# Designing an antibody against a Nitrosococcus CheW-like protein

Our target is a CheW-like domain-containing protein from Nitrosococcus: MSPDSIAMTSLRRLIGYQVQHQGIPCQIVEVLEEGPVLVLQEIACNRVIQPDQFGKARRWVPQILEIRVRGSSGQLTPGFLDLGVVQFLLP

We start from this antibody Fv, numbered sequentially along each chain: VH: EVQLVQSGAEVKKPGESLNISCKASGYSFTNFLIAWVRQLPGKGLEWMGIILPQESLARYSPSFQGQVTISADKSISTAYLQWRSLKASDSAVYYCARFDILYGTFDLWGRGTLVTVSS VL: QSVLTQPPSVSGAPGQRVTISCAGSSSNIGNDYLVYWYQQLPGTAPKLLIYGNDDRPSGVPDRFSGSKSGTSASLAITGLQAEDEADYYCQSVDQGVGPRLVFGTGTKVTVL

Predicted structure:
């Protein structure tokens, strides 16, 4: 099994977890092989949809965020560690 | 140079406490995991537990839960393995190793610390 | 009662092929957990030899190969050389008592 496949198998176990990113609640929705990268989607529970100038509701679109898991030296990045999910990868 | 430097050999008596150390250099200590592995004389390798120093998050093998304490001091890039009360059966070589949680590999090893416990 | 069982020893003449088995169960190798192999030369720390069942790190000769089938794994050494005389350990994850890292019982390879 290639190194990328090994890392991807481990990281896909995190899909579905709700996390905080810079104080904003998000959910892990995808893992991208290059990097590897976690894809986060903001959870809109506290957002107010404001009407436009014609009174029509303006639809809020959840932001998509990318968190690299590894840095250039193979270390876990601070962005990944701050998600608090390493415990779910431990044996 | 990327390395793990372990503390020197220990000769102890049953009932004594012990703290052995594993100092990392040449890489970002807090961003990798450190595991402890025991090797009894003439026997194989046994995983004892693992720590993520950034969070002080430790996990123990069921066989070692309650027997030892694994800790880390981020300020000096050092992991520790500690006993409150040694037994003669604790005589072994103890290795620290860096663990890559994504690949599941022990990719960097200390040279081991020989612990001898006898009366 | 070892979780991953290896033969205590195997031997071969220089140039021959030897194999080392690693017998697991449905709680580890048989549950799609990956198998890793470590070489421990006399008086030294272990060294990563094979990862992810069959991949070699940079610097490990291609005469070392790993495989996995069912609940078991195997390490093969072809073209056996004197410097291959060492202890060899398989390693995996076991969920029998809960997730934990486990090493095999170890195999001493002797070069005749």
């Amino acid at each position: 099994m290639s190194p990328d496949s090994i890392a991807m198998t481990s990281l896909r176990r995190l899909i579905g977890y709700q996390v905080q990113h810079q104080g904003i609640p998000c959910q892990i929705v995808e893992v991208l092989e290059e990097g590897p990268v976690l894809v986060l989607q903001e959870i809109a529970c506290n957002r107010v949809i404001q009407p436009d100038q014609f009174g029509k509701a303006r639809r809020w679109v959840p932001q998509i965020l990318e968190i690299r898991v590894r840095g250039s030296s193979g270390q876990l990045t601070p962005g990944f560690l701050d998600l608090g999910v390493v415990q779910f990868l431990l044996p | 140079e990327v390395q793990l430097v372990q503390s020197g050999a220990e000769v102890k008596k049953p009932g004594e406490s012990l703290n052995i150390s594993c100092k990392a250099s040449g890489y970002s200590f807090t961003n990798f995991l450190i595991a402890w592995v025991r090797q009894l004389p003439g026997k194989g390798l046994e995983w004892m537990g693992i720590i993520l120093p950034q969070e002080s998050l430790a996990r123990y093998s069921p066989s070692f839960q309650g027997q030892v304490t694994i800790s880390a001091d981020k300020s000096i890039s050092t992991a520790y393995l500690q006993w409150r009360s040694l037994k003669a059966s604790d005589s072994a070589v103890y290795y620290c190793a860096r663990f890559d949680i994504l690949y599941g590999t022990f990719d960097l090893w200390g040279r081991g610390t020989l612990v001898t416990v006898s009366s | 009662q070892s979780v991953l069982t290896q033969p205590p020893s195997v031997s071969g003449a220089p140039g021959q092929r030897v194999t080392i088995s690693c017998a697991g169960s449905s709680s580890n190798i048989g549950n799609d957990y990956l198998v890793y192999w470590y070489q421990q030369l006399p008086g030294t720390a272990p060294k990563l030899l094979i990862y992810g069942n069959d991949d070699r790190p940079s610097g490990v000769p291609d005469r070392f190969s790993g495989s996995k089938s069912g609940t078991s794994a195997s390490l093969a050494i072809t073209g056996l050389q004197a410097e291959d005389e060492a202890d060899y350990y398989c390693q995996s994850v076991d969920q029998g008592v809960g997730p934990r890292l486990v090493f095999g019982t170890g195999t001493k390879v002797t070069v005749l």

Every structure and effect we discuss comes from comparing computed models, and none is measured.

## 1. Heavy-chain I101T and light-chain G52E

For heavy-chain I101T with light-chain G52E, the model predicts severely impaired binding, with no reliable placement on the target. Ile101, in CDR-H3, originally rests against target Leu89 and Leu90, while Gly52, in CDR-L2, only grazes Met1 and Ile6. Polar threonine may suit those leucines poorly, and glutamate adds bulk and charge, but we cannot separate the two effects.

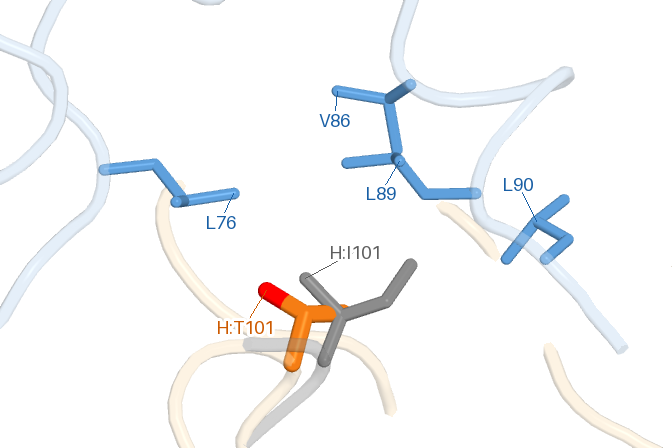
Heavy-chain I101T overlaid on the earlier pose, with the old side chain gray, the new one orange, and target Leu76, Val86, Leu89 and Leu90 blue. These views use one predicted model apiece and draw its polar contacts as dashes; only those that persist from model to model count as bonds in the text.

## 2. Heavy-chain L102D and light-chain D55V

The variant with heavy-chain L102D and light-chain D55V is expected to associate far less readily than the baseline. It finds no dependable pose. Leu102 of CDR-H3 nestles against target Ala7, Leu11 and Arg70, whereas Asp55 of CDR-L2 merely brushes the target's N-terminus. A charge in that largely greasy spot is a plausible culprit, even with arginine nearby.

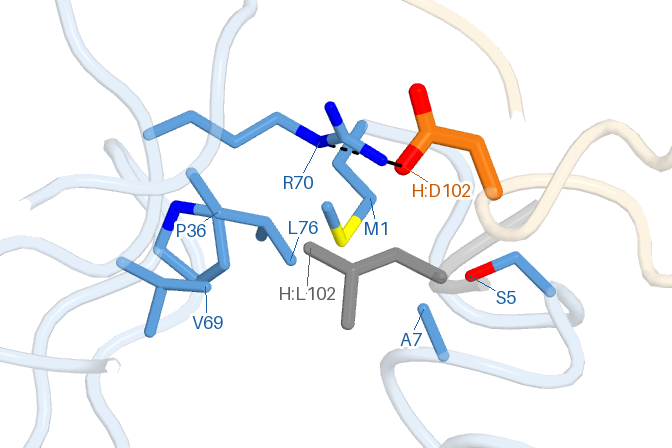
Heavy-chain L102D beside target Ala7, Pro36, Val69, Arg70 and Leu76.

## 3. Heavy-chain L52T and I101L

Now we look at heavy-chain L52T and I101L. The predicted call is greatly reduced binding, and the docking is uncertain. Leu52, in CDR-H2, normally covers target Leu81 and Val86, and threonine offers them less hydrophobic surface. Leucine at 101 keeps isoleucine's chemistry but changes its shape.

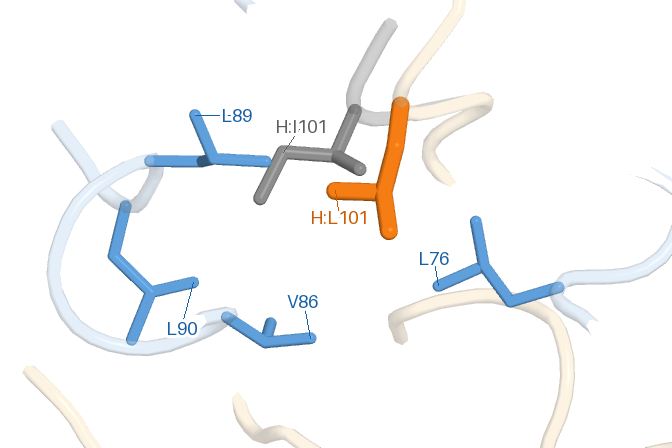
Heavy-chain I101L overlaid on the earlier pose, near target Leu76, Val86, Leu89 and Leu90.

## 4. Heavy-chain L52H and L57Y

Per the model, heavy-chain L52H with L57Y probably lowers affinity sharply, leaving no convincing complex. These CDR-H2 leucines lie against target Leu81 and Val86, and against Gln87 and Leu90, respectively. Rigid, more polar rings may fit that surface badly.

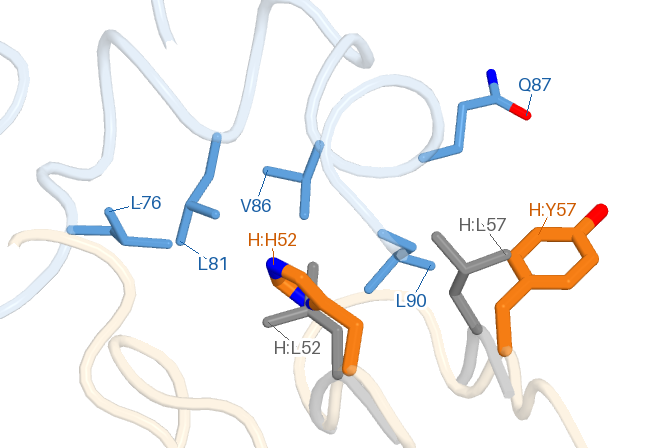
Heavy-chain L57Y and L52H overlaid on the earlier pose, near target Leu81, Val86, Gln87 and Leu90.

## 5. Heavy-chain L102Y and light-chain Y51H

With heavy-chain L102Y and light-chain Y51H, we get a much worse predicted binder, whose position the model cannot settle. Tyrosine may be too large for Leu102's place beside target Ala7 and Arg70. But we also replace light-chain framework Tyr51, which leans on target Pro3 and Ile6, so either substitution could be responsible.

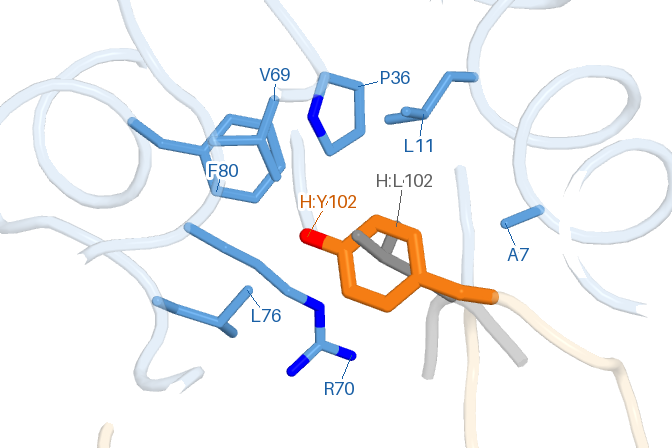
Heavy-chain L102Y among target Ala7, Leu11, Pro36, Val69, Arg70 and Leu76.

## 6. Heavy-chain N31Y and Y103D

For heavy-chain N31Y with Y103D, the model predicts improved binding. In CDR-H1, Tyr31 gives up one hydrogen bond to target Leu76, keeps the one between their backbones, and adds Pro78 to its contacts with Gln75 and Leu81. In CDR-H3, position 103 trades contact with target Pro3 and Ala7 for a salt bridge to Arg70, which heavy-chain Asp100 already engages. Either the wider ring contact or the charge pairing could help. Both substitutions join the baseline.

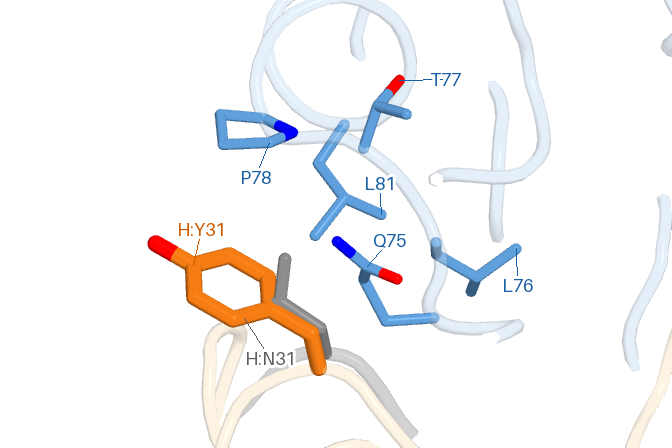
Heavy-chain N31Y beside target Gln75, Leu76, Pro78 and Leu81.

## 7. Heavy-chain Q54Y and light-chain L101V

Add heavy-chain Q54Y and light-chain L101V, and the antibody is expected to associate more readily than the baseline. Tyr54, in CDR-H2, keeps glutamine's contact with target Leu81 and gains a hydrogen bond to Asp82. A ring with a polar tip seems well suited to those neighbors. Valine in CDR-L3 touches target Pro91 just as leucine does. Elsewhere, heavy-chain Leu102 gains a backbone hydrogen bond with target Ala7, so the benefit may be spread out. We carry both forward.

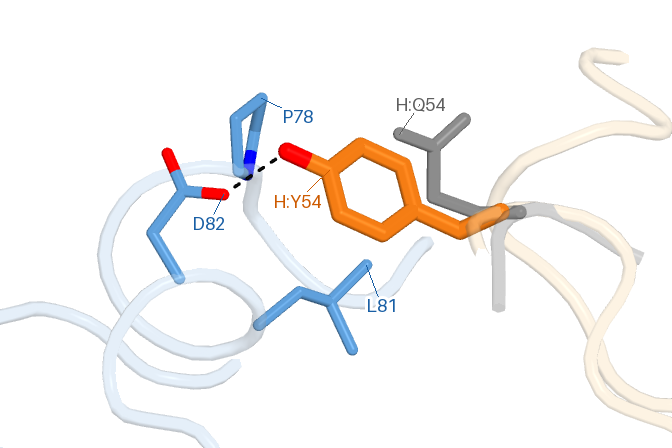
Heavy-chain Q54Y beside target Pro78, Leu81 and Asp82.

## 8. Heavy-chain L57I and light-chain Y33R

Next come heavy-chain L57I and light-chain Y33R. The predicted call is little change in binding, so the baseline stays. Ile57 keeps target Leu90 but lets go of Gln87. In CDR-L1, Tyr33 contacts target Ile6 and Thr9 and hydrogen-bonds to Arg13, while arginine only skims Thr9. Those lost contacts appear dispensable.

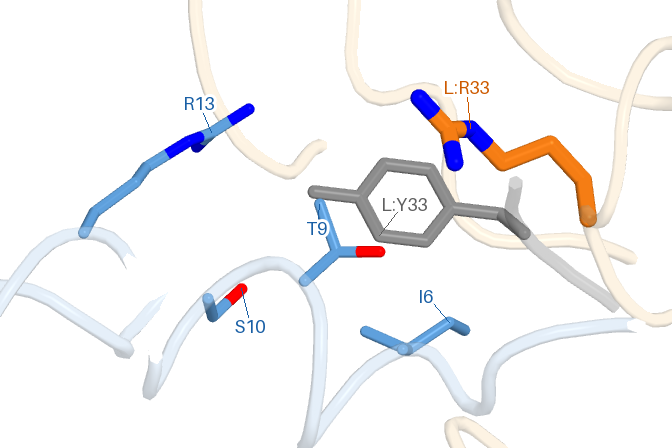
Light-chain Y33R near target Ile6, Thr9, Ser10 and Arg13.

## 9. Light-chain Y33E and L34R

Per the model, light-chain Y33E with L34R probably leaves affinity about where it is. Glu33 keeps only a faint touch on target Ile6 and forms no salt bridge with Arg13. Arg34 retains leucine's contact with target Ser5 and adds a hydrogen bond to the Asp4 backbone. This stretch of CDR-L1 seems forgiving, and we keep the baseline.

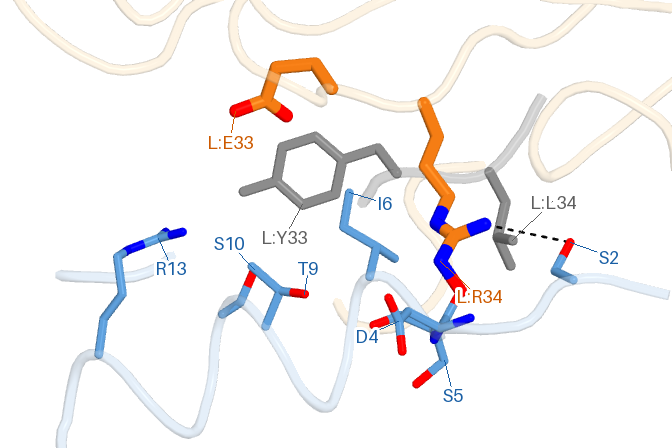
Light-chain L34R and Y33E near target Asp4, Ser5, Ile6, Thr9 and Arg13.

## 10. Heavy-chain D100Q and I101S

Heavy-chain D100Q with I101S gives a far worse predicted binder than the baseline. Gln100 loses the salt bridge to target Arg70 and just grazes Gly74. Ile101 sits against target Leu76, Leu89 and Leu90, but little serine hardly reaches even Leu76. We remove a charge pair and a hydrophobic anchor together, and either loss could matter.

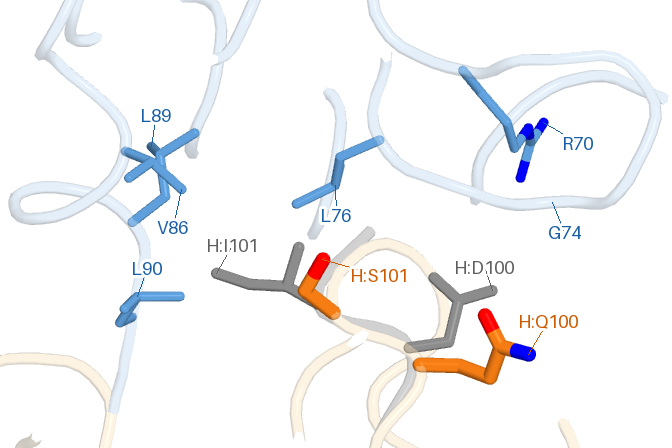
Heavy-chain I101S and D100Q near target Arg70, Gly74, Leu76, Leu89 and Leu90.

## 11. Heavy-chain Y31N and light-chain P99I

For heavy-chain Y31N with light-chain P99I, the model predicts essentially unaltered binding, and we adopt neither. Asn31 loses target Pro78 but recovers its extra hydrogen bond to Leu76. In CDR-L3, position 99 moves from target Leu90 and Pro91 to Ile6 and Leu89, with a backbone hydrogen bond to the latter. Either Tyr31 adds little, or the new light-chain contacts compensate.

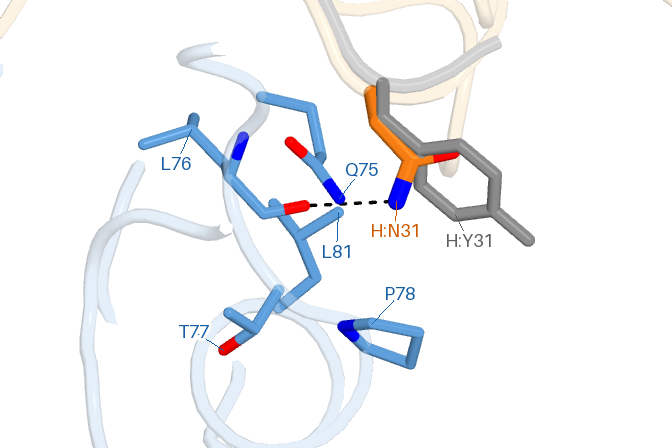
Heavy-chain Y31N beside target Gln75, Leu76, Pro78 and Leu81.

## 12. Heavy-chain Y54R and L57H

The variant with heavy-chain Y54R and L57H is expected to associate less readily than the baseline. Arg54 still touches target Leu81 and turns the hydrogen bond with Asp82 into a salt bridge. His57, however, makes no lasting contact, abandoning target Gln87 and Leu90. Perhaps an exposed charge pair cannot repay that lost hydrophobic cover.

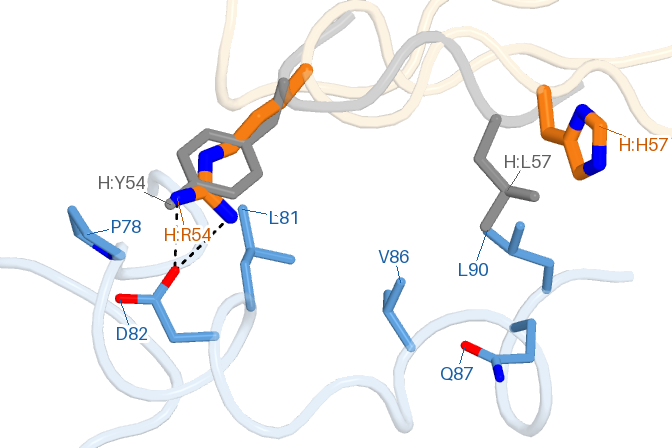
Heavy-chain Y54R and L57H near target Leu81, Asp82, Gln87 and Leu90.

## 13. Heavy-chain L33N and light-chain V93M

We turn to heavy-chain L33N and light-chain V93M. The predicted call is strongly reduced binding. In CDR-H1, position 33 only brushes target Leu76 and Leu90, before and after. In CDR-L3, methionine keeps target Ile6 and adds Pro91, while light-chain Pro99 loses Leu90. These modest shifts do not explain so large a drop.

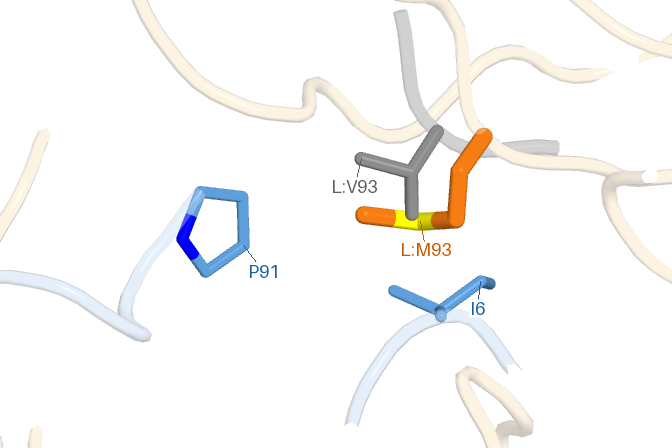
Light-chain V93M beside target Ile6 and Pro91.

## 14. Heavy-chain Y31S and F32Y

Per the model, heavy-chain Y31S with F32Y probably makes little difference to affinity, so the baseline stands. Ser31 gives up target Pro78 and Leu81, but keeps Gln75 and the backbone pairing with Leu76, and adds another hydrogen bond there. Tyr32 keeps target Gln75 and loses Gly74. With position 31 this tolerant, we can suspect that Y103D drives round 6's gain, though no variant isolates it.

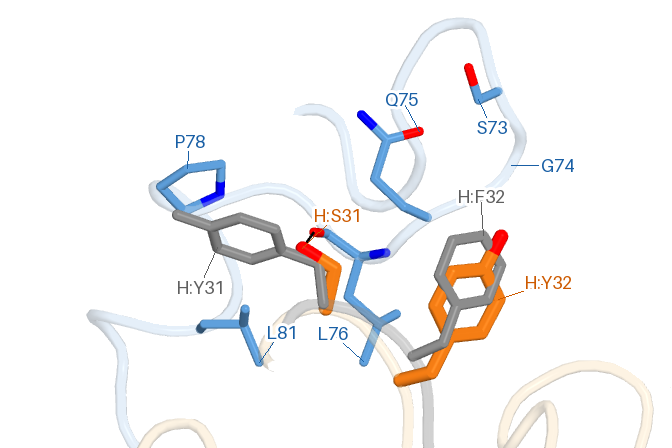
Heavy-chain Y31S and F32Y near target Gly74, Gln75, Leu76, Pro78 and Leu81.

## 15. Heavy-chain L57F and L102T

With heavy-chain L57F and L102T, we have a much worse predicted binder than the baseline. Phe57 preserves the contacts with target Gln87 and Leu90. Leu102 fills a pocket of target Ala7, Pro36, Val69, Arg70 and Leu76, but threonine keeps only Arg70, hydrogen-bonding to it, and loses the backbone bond to Ala7. The emptied pocket is the likelier cause.

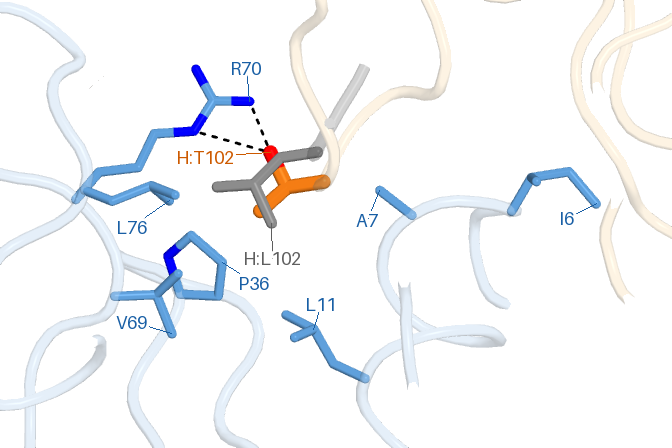
Heavy-chain L102T among target Ala7, Pro36, Val69, Arg70 and Leu76.

## 16. Heavy-chain D100G and I101L

For heavy-chain D100G with I101L, the model predicts roughly unaltered binding, and we keep the baseline. Glycine forfeits the salt bridge to target Arg70, perhaps affordably because heavy-chain Asp103 still makes one. Leu101 preserves isoleucine's contacts with target Leu76, Leu89 and Leu90. That points toward I101S as the problem in round 10 and L52T in round 3, although round 3 uses an earlier baseline.

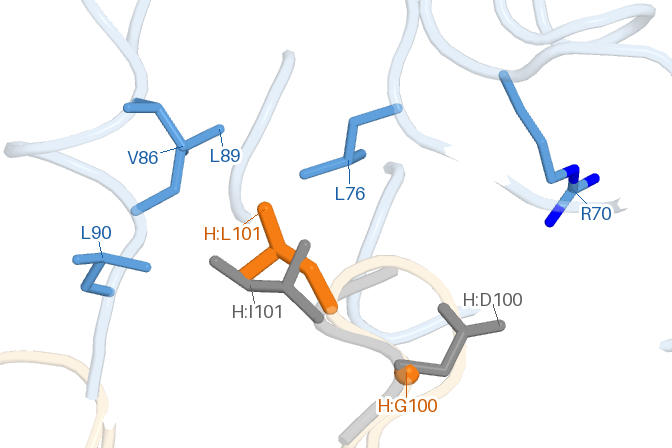
Heavy-chain I101L and D100G near target Arg70, Leu76, Leu89 and Leu90.

## What this target wants

Our best design comes from round 7 and carries heavy-chain N31Y, Q54Y and Y103D with light-chain L101V. It is predicted to bind far better than the starting antibody, with moderate confidence in the modelled interface.

Here is its sequence: VH: EVQLVQSGAEVKKPGESLNISCKASGYSFTYFLIAWVRQLPGKGLEWMGIILPYESLARYSPSFQGQVTISADKSISTAYLQWRSLKASDSAVYYCARFDILDGTFDLWGRGTLVTVSS VL: QSVLTQPPSVSGAPGQRVTISCAGSSSNIGNDYLVYWYQQLPGTAPKLLIYGNDDRPSGVPDRFSGSKSGTSASLAITGLQAEDEADYYCQSVDQGVGPRVVFGTGTKVTVL

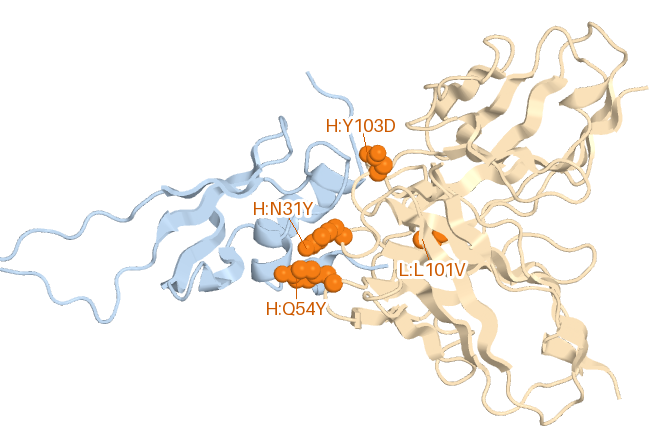
The final complex, with the target pale blue, the antibody pale orange, and side chains that differ from the start as orange spheres.

Every round changes two residues, so our lessons are inferences. The predictions favor a hydrophobic heavy-chain core: isoleucine or leucine at 101 against target Leu76, Leu89 and Leu90, and leucine at 102 in the pocket by Ala7 and Val69. In CDR-H2, they favor leucine at 52 over target Val86, and leucine or isoleucine at 57 over Leu90.

Around that core, they favor an acid facing target Arg70, as heavy-chain Asp103 does, and tyrosine at heavy-chain 54 beside Leu81 and Asp82. Heavy-chain 31 accepts varied side chains while its backbone pairs with target Leu76, and light-chain 33 and 34 tolerate charge.

What the predictions discourage is putting polar side chains or bulky rings at heavy-chain 52, 57 and 102, or small polar ones at 101. They also advise caution about changing heavy-chain Leu33 and light-chain Val93 together.